# Fitting a minibinder to the strands and loops of a DUF2380 protein

The site on this target, a DUF2380 domain-containing protein from Hyphomicrobiales, posed a problem of mixed chemistry. Its strands displayed nonpolar side chains among charged ones, with polar loops alongside. A binder had to cover greasy surface without stranding the neighbouring polar groups away from water.

Target sequence: MTGMNSAKPRVRLAAAGLILAVLLSAPRAEPLPPILAILPLKLLDTSGEPIDQGPEHARRLAAMARGLAEDLDAGGDYRTLLITSETLRARCPDERPDCLLAVAREAGASRVFVGVVHKSSTLILQLFARVADARTGRAALTRDLNFRGDTDEAWRRAGVFLAGQIREAGP

Starting minibinder, 64 residues: MEKMTEKEMKKKVKEKFGEDYDLYLTDDGKAVILQKTNDDDGKPKYFKRKVNKKNLIYFLILKQ

Here is the predicted structure of the unmutated complex.
Amino acid sequence: MTGMNSAKPRVRLAAAGLILAVLLSAPRAEPLPPILAILPLKLLDTSGEPIDQGPEHARRLAAMARGLAEDLDAGGDYRTLLITSETLRARCPDERPDCLLAVAREAGASRVFVGVVHKSSTLILQLFARVADARTGRAALTRDLNFRGDTDEAWRRAGVFLAGQIREAGP
Amino acid sequence: MEKMTEKEMKKKVKEKFGEDYDLYLTDDGKAVILQKTNDDDGKPKYFKRKVNKKNLIYFLILKQ
Repeated sequence: MTGMNSAKPRVRLAAAGLILAVLLSAPRAEPLPPILAILPLKLLDTSGEPIDQGPEHARRLAAMARGLAEDLDAGGDYRTLLITSETLRARCPDERPDCLLAVAREAGASRVFVGVVHKSSTLILQLFARVADARTGRAALTRDLNFRGDTDEAWRRAGVFLAGQIREAGP
Repeated sequence: MEKMTEKEMKKKVKEKFGEDYDLYLTDDGKAVILQKTNDDDGKPKYFKRKVNKKNLIYFLILKQ
């Protein structure tokens, strides 16, 4: 009557094996996309144009940052955080690179976006952009894009193209 | 890199814009970019562009 008890230990071992195999083959939760801190874009205006276009340029810079954030969030490879100019003025008055990286990390980002529009004439503009590791400052991506026309549409298209370049490169 | 010196900024301006370019800093937190060129009769002529110093630093860092 005692030889039948060995089947129960085998069943228990098989059940333990199934539990372990299920745990090992369970679908893994996808990691959340990395957080990209988007710093305010800057304008370097060397055009010598005599008319003050500061408010129009400030609006276009802000719209470009928002457009990048919206596009990259929708793409799903990043979660974006817009860093305000007020935050930078308060935290990084000299805008040193190590301070900018620290602000990005404190906001929870592992990546930081930095961009400058260079206006060299009424027709010639360039968009220089970098996505860097927030801990090391090493560039994961650098882009240098030319665009023509100091207009709302030209600035918008440049921003859309840049977002596509960032998506294509991946996190 | 910590704060860029004026000497380093002059060097980077020449690297990015060309050897005909130079720069000096002003007391109001601006930078003046100088461009040497020639007029119609070949004499040197200088163009000045006053820019935000912090924006110039951003640009120079990004263009490394």

Nothing was measured experimentally; all structures and binding effects were computational predictions. Each candidate was made from the working design, the best binder so far, and compared with it.

## The binder's helices and the target's strands

According to the prediction, the candidate carrying Tyr58Ala and Phe59Asp bound far worse than the working design. In the binder's second helix, Tyr58 had rested against target Lys42, Glu95, Leu100, Val114 and Val116, while Phe59 had covered target Leu44, Val116, His118 and Phe128. The candidate could not be placed reliably on the target. Removing two rings and bringing a charge to largely nonpolar surface probably explained the loss, though the mutations were not separated. Neither was kept.

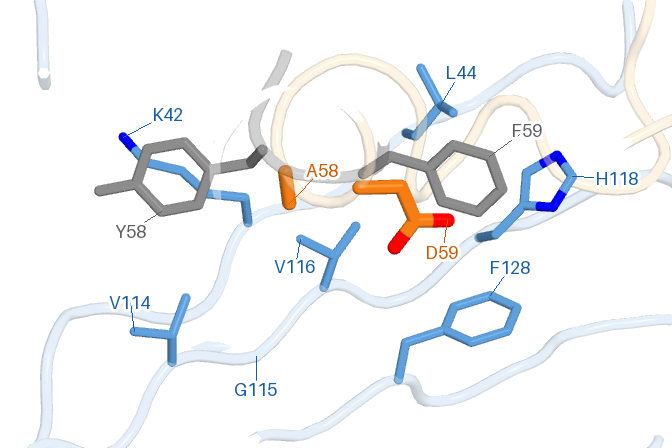
Tyr58Ala and Phe59Asp overlaid on the earlier pose near target Leu44, Val114, Val116 and Phe128, with old side chains gray, new ones orange and target residues blue. Only one of the repeated predictions is pictured each time, with dashes for its possible hydrogen bonds; some don't hold up in repeat predictions, and the text doesn't count them.

With Lys3Met and Leu62Arg, the binder was predicted to grip the target far worse. Loop residue Lys3 had only grazed target Arg96, whereas Leu62, in the second helix, had nestled among target Val114, Gly115, Val116, Phe128 and Arg130. No dependable binding geometry emerged. An arginine in that greasy patch, beside the target's own Arg130, seemed the likelier cause, but the pair was tested and discarded together.

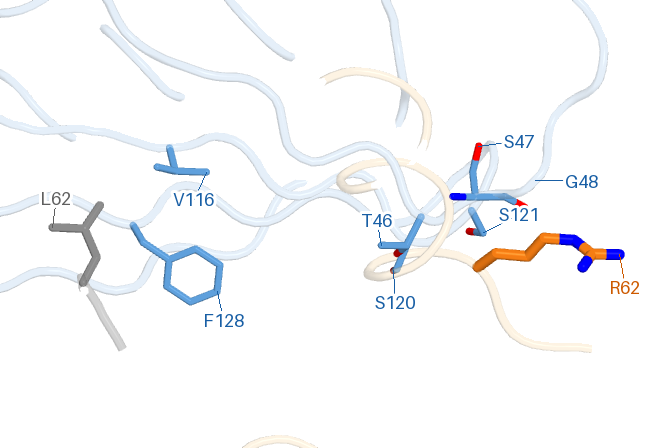
Leu62Arg overlaid on the earlier pose, with target Thr46, Ser47, Val116 and Phe128.

Upon mutation to give Phe17Tyr and Leu56Met, the modelled complex formed less readily. Binder Phe17, in the first helix, had leaned on target His118, and Leu56, in the second, on target Leu44. The new arrangement was uncertain. Either the added hydroxyl or the more flexible methionine might have disturbed a close fit, and both were dropped.

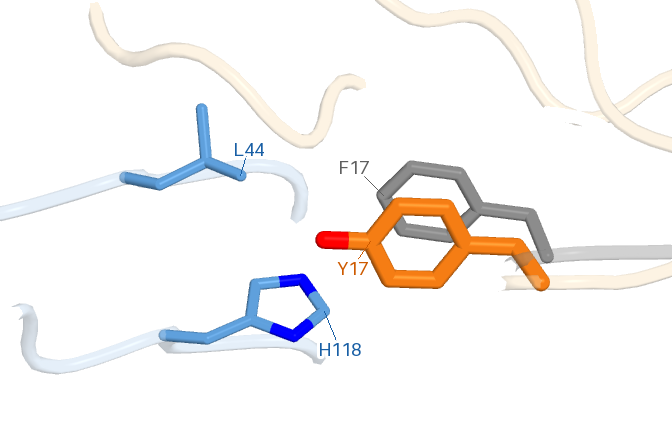
Phe17Tyr overlaid on the earlier pose, with target Leu44 and His118.

Much weaker binding was computed for Arg49Ile with Tyr58Asp. Arg49, on the binder's third strand, had lain against target Thr46 and Gly48 and hydrogen-bonded to the Thr46 backbone. An isoleucine side chain could not supply that bond, and aspartate at binder position 58 would replace a broad ring with a negative charge near target Glu95. Either might explain why the candidate found no settled position. The starting design stood.

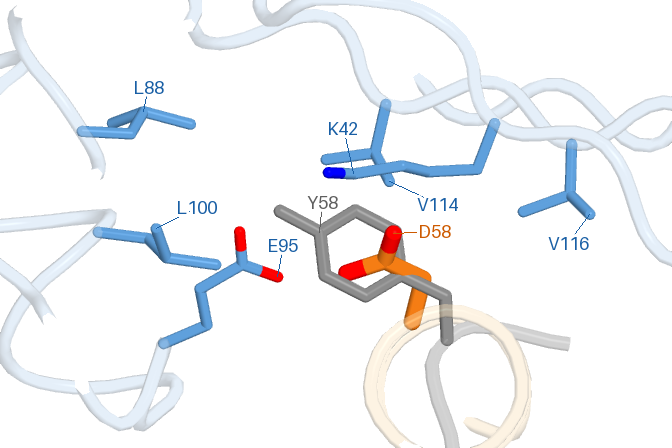
Tyr58Asp with target Lys42, Glu95, Leu100, Val114 and Val116.

## The binder's N-terminal loop and C-terminal helix

Swapped into the working design, Lys3Phe boosted predicted binding. Where the binder's lysine had scarcely reached target Arg96, the phenylalanine lay against both Arg96 and Pro97. The gain plausibly came from replacing a like charge beside the arginine with a favourable contact, since aromatic rings sit well against guanidinium groups and prolines. Lys3Phe was carried forward.

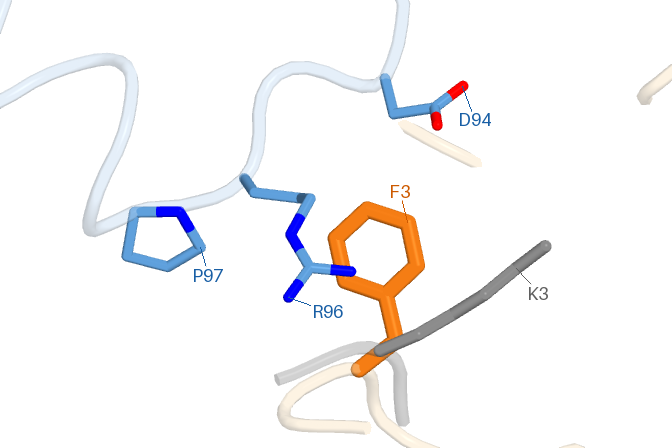
Lys3Phe with target Asp94, Arg96 and Pro97.

Relative to the working design, Leu62Gln with Lys63Ile was expected to bind far worse. In the second helix, Leu62 had occupied the patch around target Val114, Val116 and Phe128, and Lys63 had also touched Phe128. No convincing complex was obtained. Burying a polar amide was probably costly, and the β-branched isoleucine may have unsettled the helix, but their shares were unknown. Both were set aside.

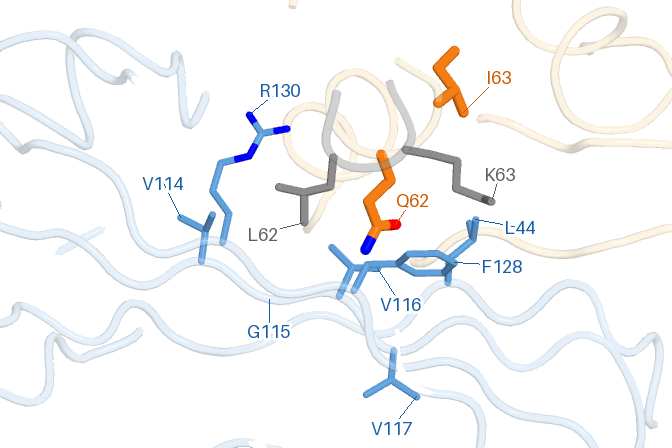
Leu62Gln and Lys63Ile overlaid on the earlier pose, with target Val114, Val116, Phe128 and Arg130.

According to the prediction, the Phe3Glu candidate bound about as well as the working design. Ring packing against target Arg96 and Pro97 gave way to a salt bridge with Arg96, and binder Tyr58 gained a hydrogen bond to target Glu95. An opposite charge apparently served the arginine about as well as an aromatic face. Phe3 stayed.

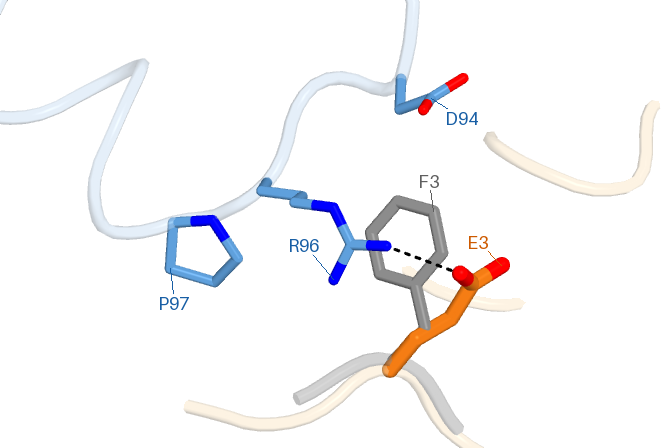
Phe3Glu with target Asp94, Arg96 and Pro97.

## The binder's first helix and strands

With Glu15Lys, the binder's computed grip was far weaker. Glu15, in the first helix, had made no lasting contact with the target, yet the candidate lacked a trustworthy placement. The contacts did not explain this, although reversing a charge might have disturbed the lysine-rich binder itself. Glu15 was retained.

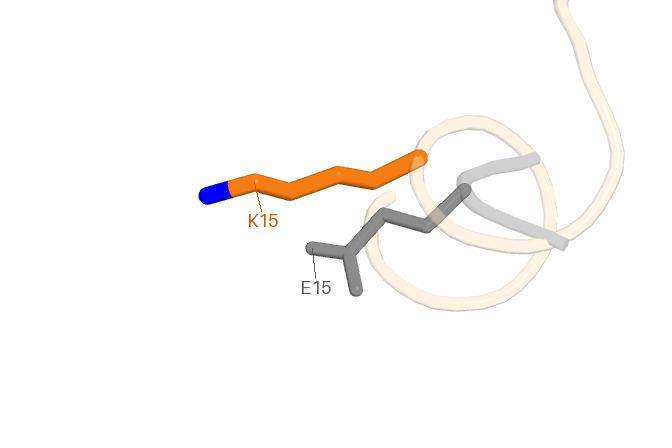
Glu15Lys overlaid on the earlier pose, with no target residue close enough to draw.

Upon the single mutation Arg49Ile, the complex was predicted to form far less readily. The arginine's packing against target Thr46 and Gly48, and its hydrogen bond to the Thr46 backbone, gave way to an ill-defined interface. This mutation was therefore damaging even with binder Tyr58 intact, probably because the target loop's exposed backbone suited a long hydrogen-bond donor better than a short, branched hydrocarbon. Arg49 remained.

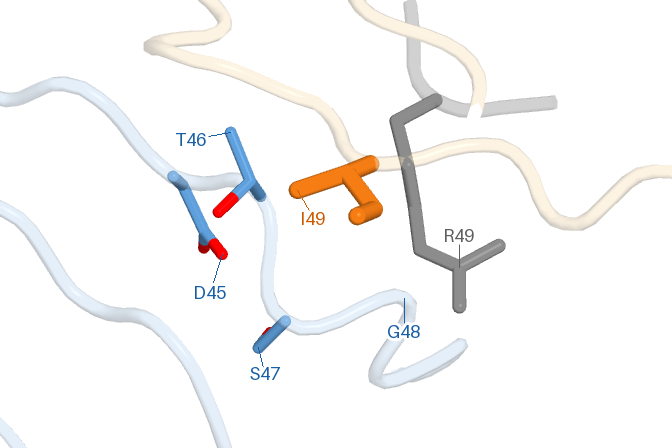
Arg49Ile overlaid on the earlier pose, with target Asp45, Thr46, Ser47 and Gly48.

Tighter binding was computed for Lys16Phe with Lys30Tyr. These positions, in the binder's first helix and second strand, had no persistent target contact before or after. Elsewhere, binder Tyr58 gained a hydrogen bond to target Glu95, and binder Lys54 stopped resting against target Asp94. The rings may have steadied the fold, or shedding two positive charges may have helped, but neither mutation could be credited alone. Both joined Phe3 in the working design.

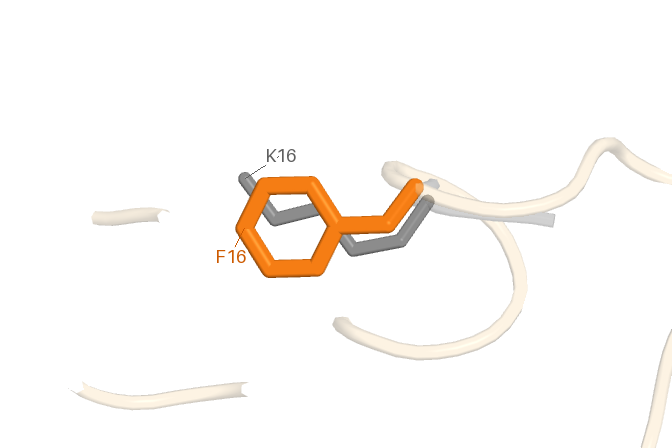
Lys16Phe, with no target residue within drawing range.

## Around target Leu43, His118 and Thr46

Introduced into the working design, Asn55Trp severely impaired predicted binding. Asn55, in the second helix, had fitted against target Lys42 and Leu43 and hydrogen-bonded to the Leu43 backbone. With tryptophan, the binder could not be positioned with confidence. The bulky indole probably could not reproduce the small amide's close approach to the strand, and it was rejected.

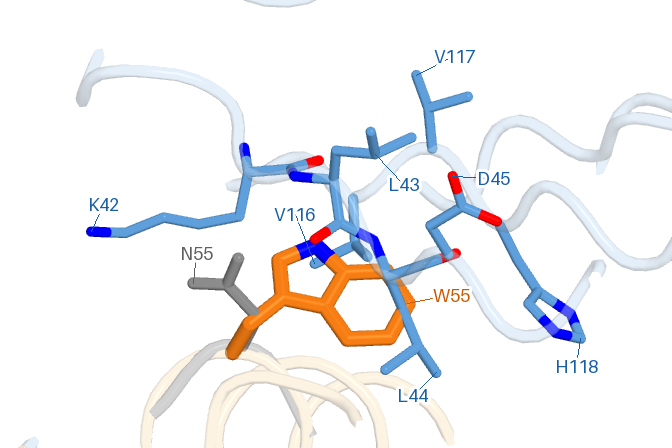
Asn55Trp overlaid on the earlier pose, with target Lys42, Leu43, Leu44 and His118.

Relative to the working design, Phe17His was expected to bind far worse. The first helix's phenyl ring had met target His118, and the histidine candidate gave no reliable complex. Together with the earlier pair containing Phe17Tyr, this suggested that the position preferred a wholly nonpolar ring. Phe17 was kept.

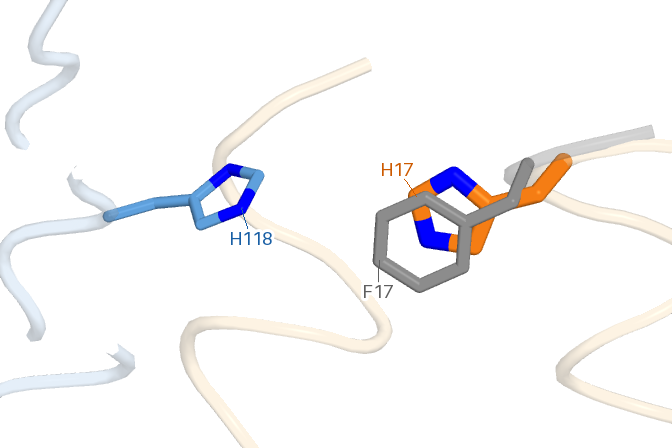
Phe17His overlaid on the earlier pose, with target His118.

According to the prediction, the Ile33His candidate bound far worse than the working design. On the binder's second strand, isoleucine had only brushed target Thr46, while histidine pressed against it. However, binder Arg49 lost both its packing and its backbone hydrogen bond at Thr46, and binder Tyr58 lost its bond to target Glu95. The new contact seemed to displace more valuable ones, and the mutation was dropped.

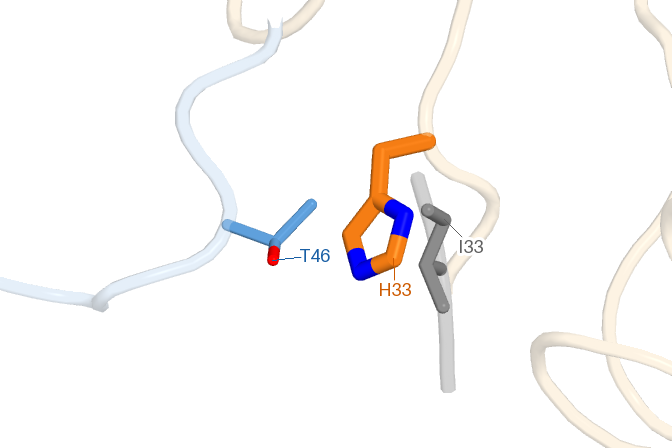
Ile33His with target Thr46.

## The rim beside target Arg96

With Phe3Tyr, the modelled binder gripped the target about the same. Tyrosine preserved the loop's packing against target Arg96 and Pro97, although the hydrogen bond from binder Tyr58 to target Glu95 disappeared. The hydroxyl apparently offered no net benefit, and Phe3 stayed.

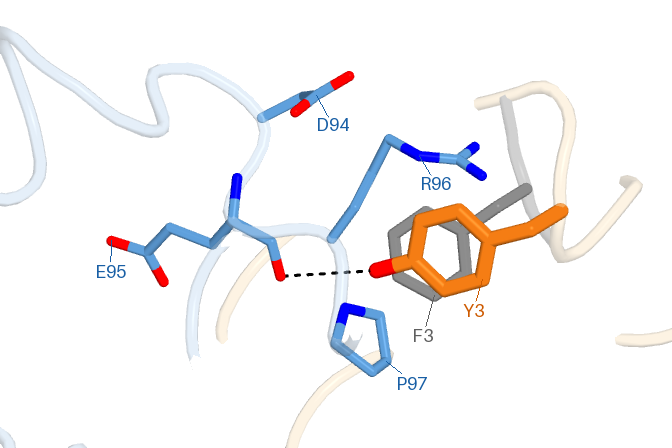
Phe3Tyr with target Asp94, Glu95, Arg96 and Pro97.

Upon the mutation Glu2Ser, the predicted complex formed more readily. Glu2, in the binder's N-terminal loop, had made glancing contact with target Arg96, and serine made no sustained contact at all. The contacts left the improvement unexplained. Ser2 entered the working design.

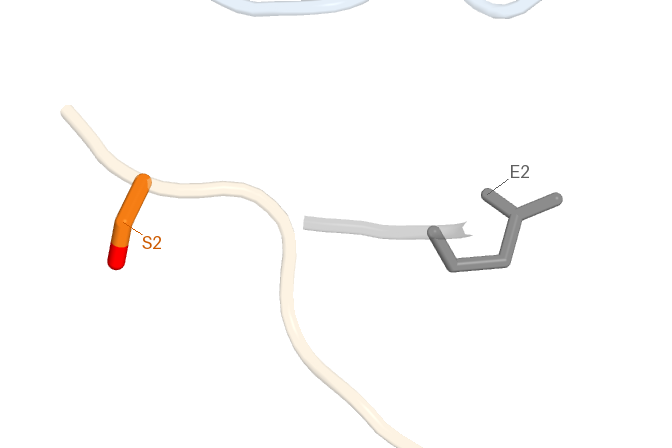
Glu2Ser, with the earlier binder overlaid on the new pose and no target residue near enough to draw.

## The binder's third strand and second helix

Weaker binding was computed for Phe47Ile with Lys53Leu. Neither position 47, in the third strand, nor position 53, in the second helix, consistently touched the target in either design. An indirect effect on the binder's fold was possible but could not be assigned to one mutation. Neither was adopted.

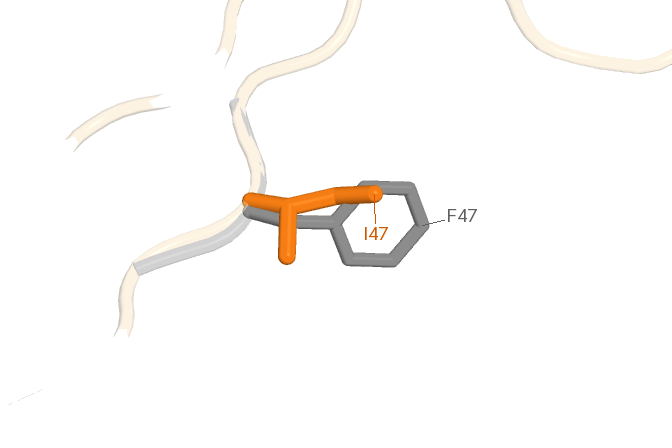
Phe47Ile, with no target residue close enough to show.

Swapped into the working design, Leu62Phe greatly impaired predicted binding. The ring kept contact with target Val114 but left Gly115, Val116 and Phe128 for Pro97 and Leu100. Its backbone hydrogen-bonded to target Arg130, and binder Ile61 gained contact with target Pro97, but these apparently did not compensate. Phenylalanine probably fitted the leucine's niche poorly, suggesting that shape mattered as well as hydrophobicity. Leu62 was retained.

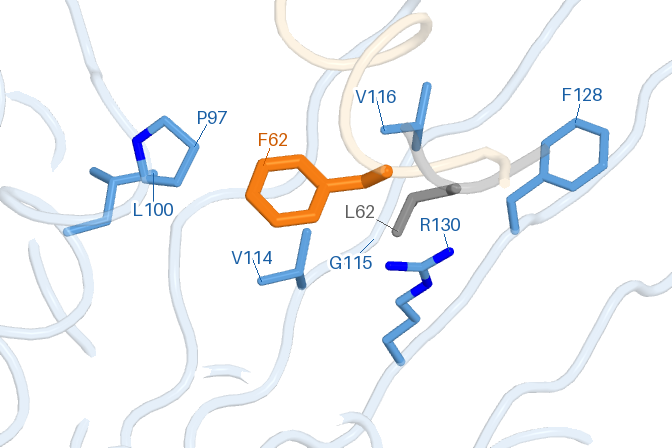
Leu62Phe with target Pro97, Leu100, Val114, Val116, Phe128 and Arg130.

## The whole interface

The best design combined Glu2Ser, Lys3Phe, Lys16Phe and Lys30Tyr. It was predicted to bind far better than the starting design, with a confidently modelled interface.

Final sequence: MSFMTEKEMKKKVKEFFGEDYDLYLTDDGYAVILQKTNDDDGKPKYFKRKVNKKNLIYFLILKQ

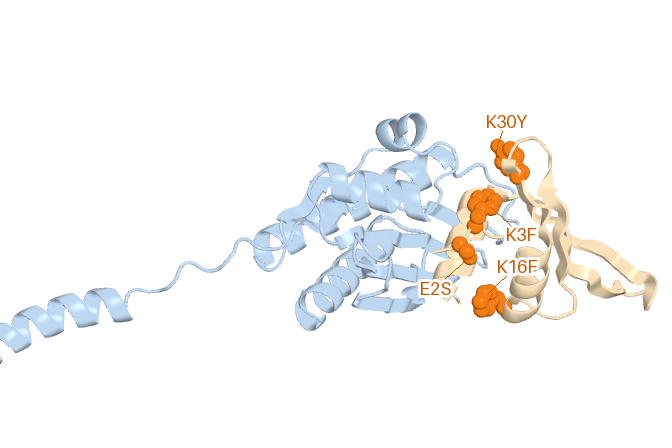
The final complex, with the target pale blue, the binder pale orange and side chains that differ from the start as orange spheres.

The predictions favoured an interface carried by the binder's second helix: aromatic rings at 58 and 59 over the surface around target Leu44, Val114 and Val116, a leucine-sized aliphatic group at 62 beside target Phe128, and a small amide at 55 bonding to the target's Leu43 backbone. Around this core, they favoured a nonpolar ring at binder position 17 against target His118 and a long hydrogen-bond donor at 49 reaching the target's Thr46 backbone. At binder position 3, an aromatic or acidic side chain suited target Arg96 better than lysine did.

They disfavoured charged or polar groups in the nonpolar core, extra bulk at binder positions 55 and 62, and histidine at 33. Away from direct contact, they preferred the binder's Ser2 and the Phe16 and Tyr30 pair, and penalised Glu15Lys and the combination of Phe47Ile with Lys53Leu, so even residues off the interface could not be assumed free to vary.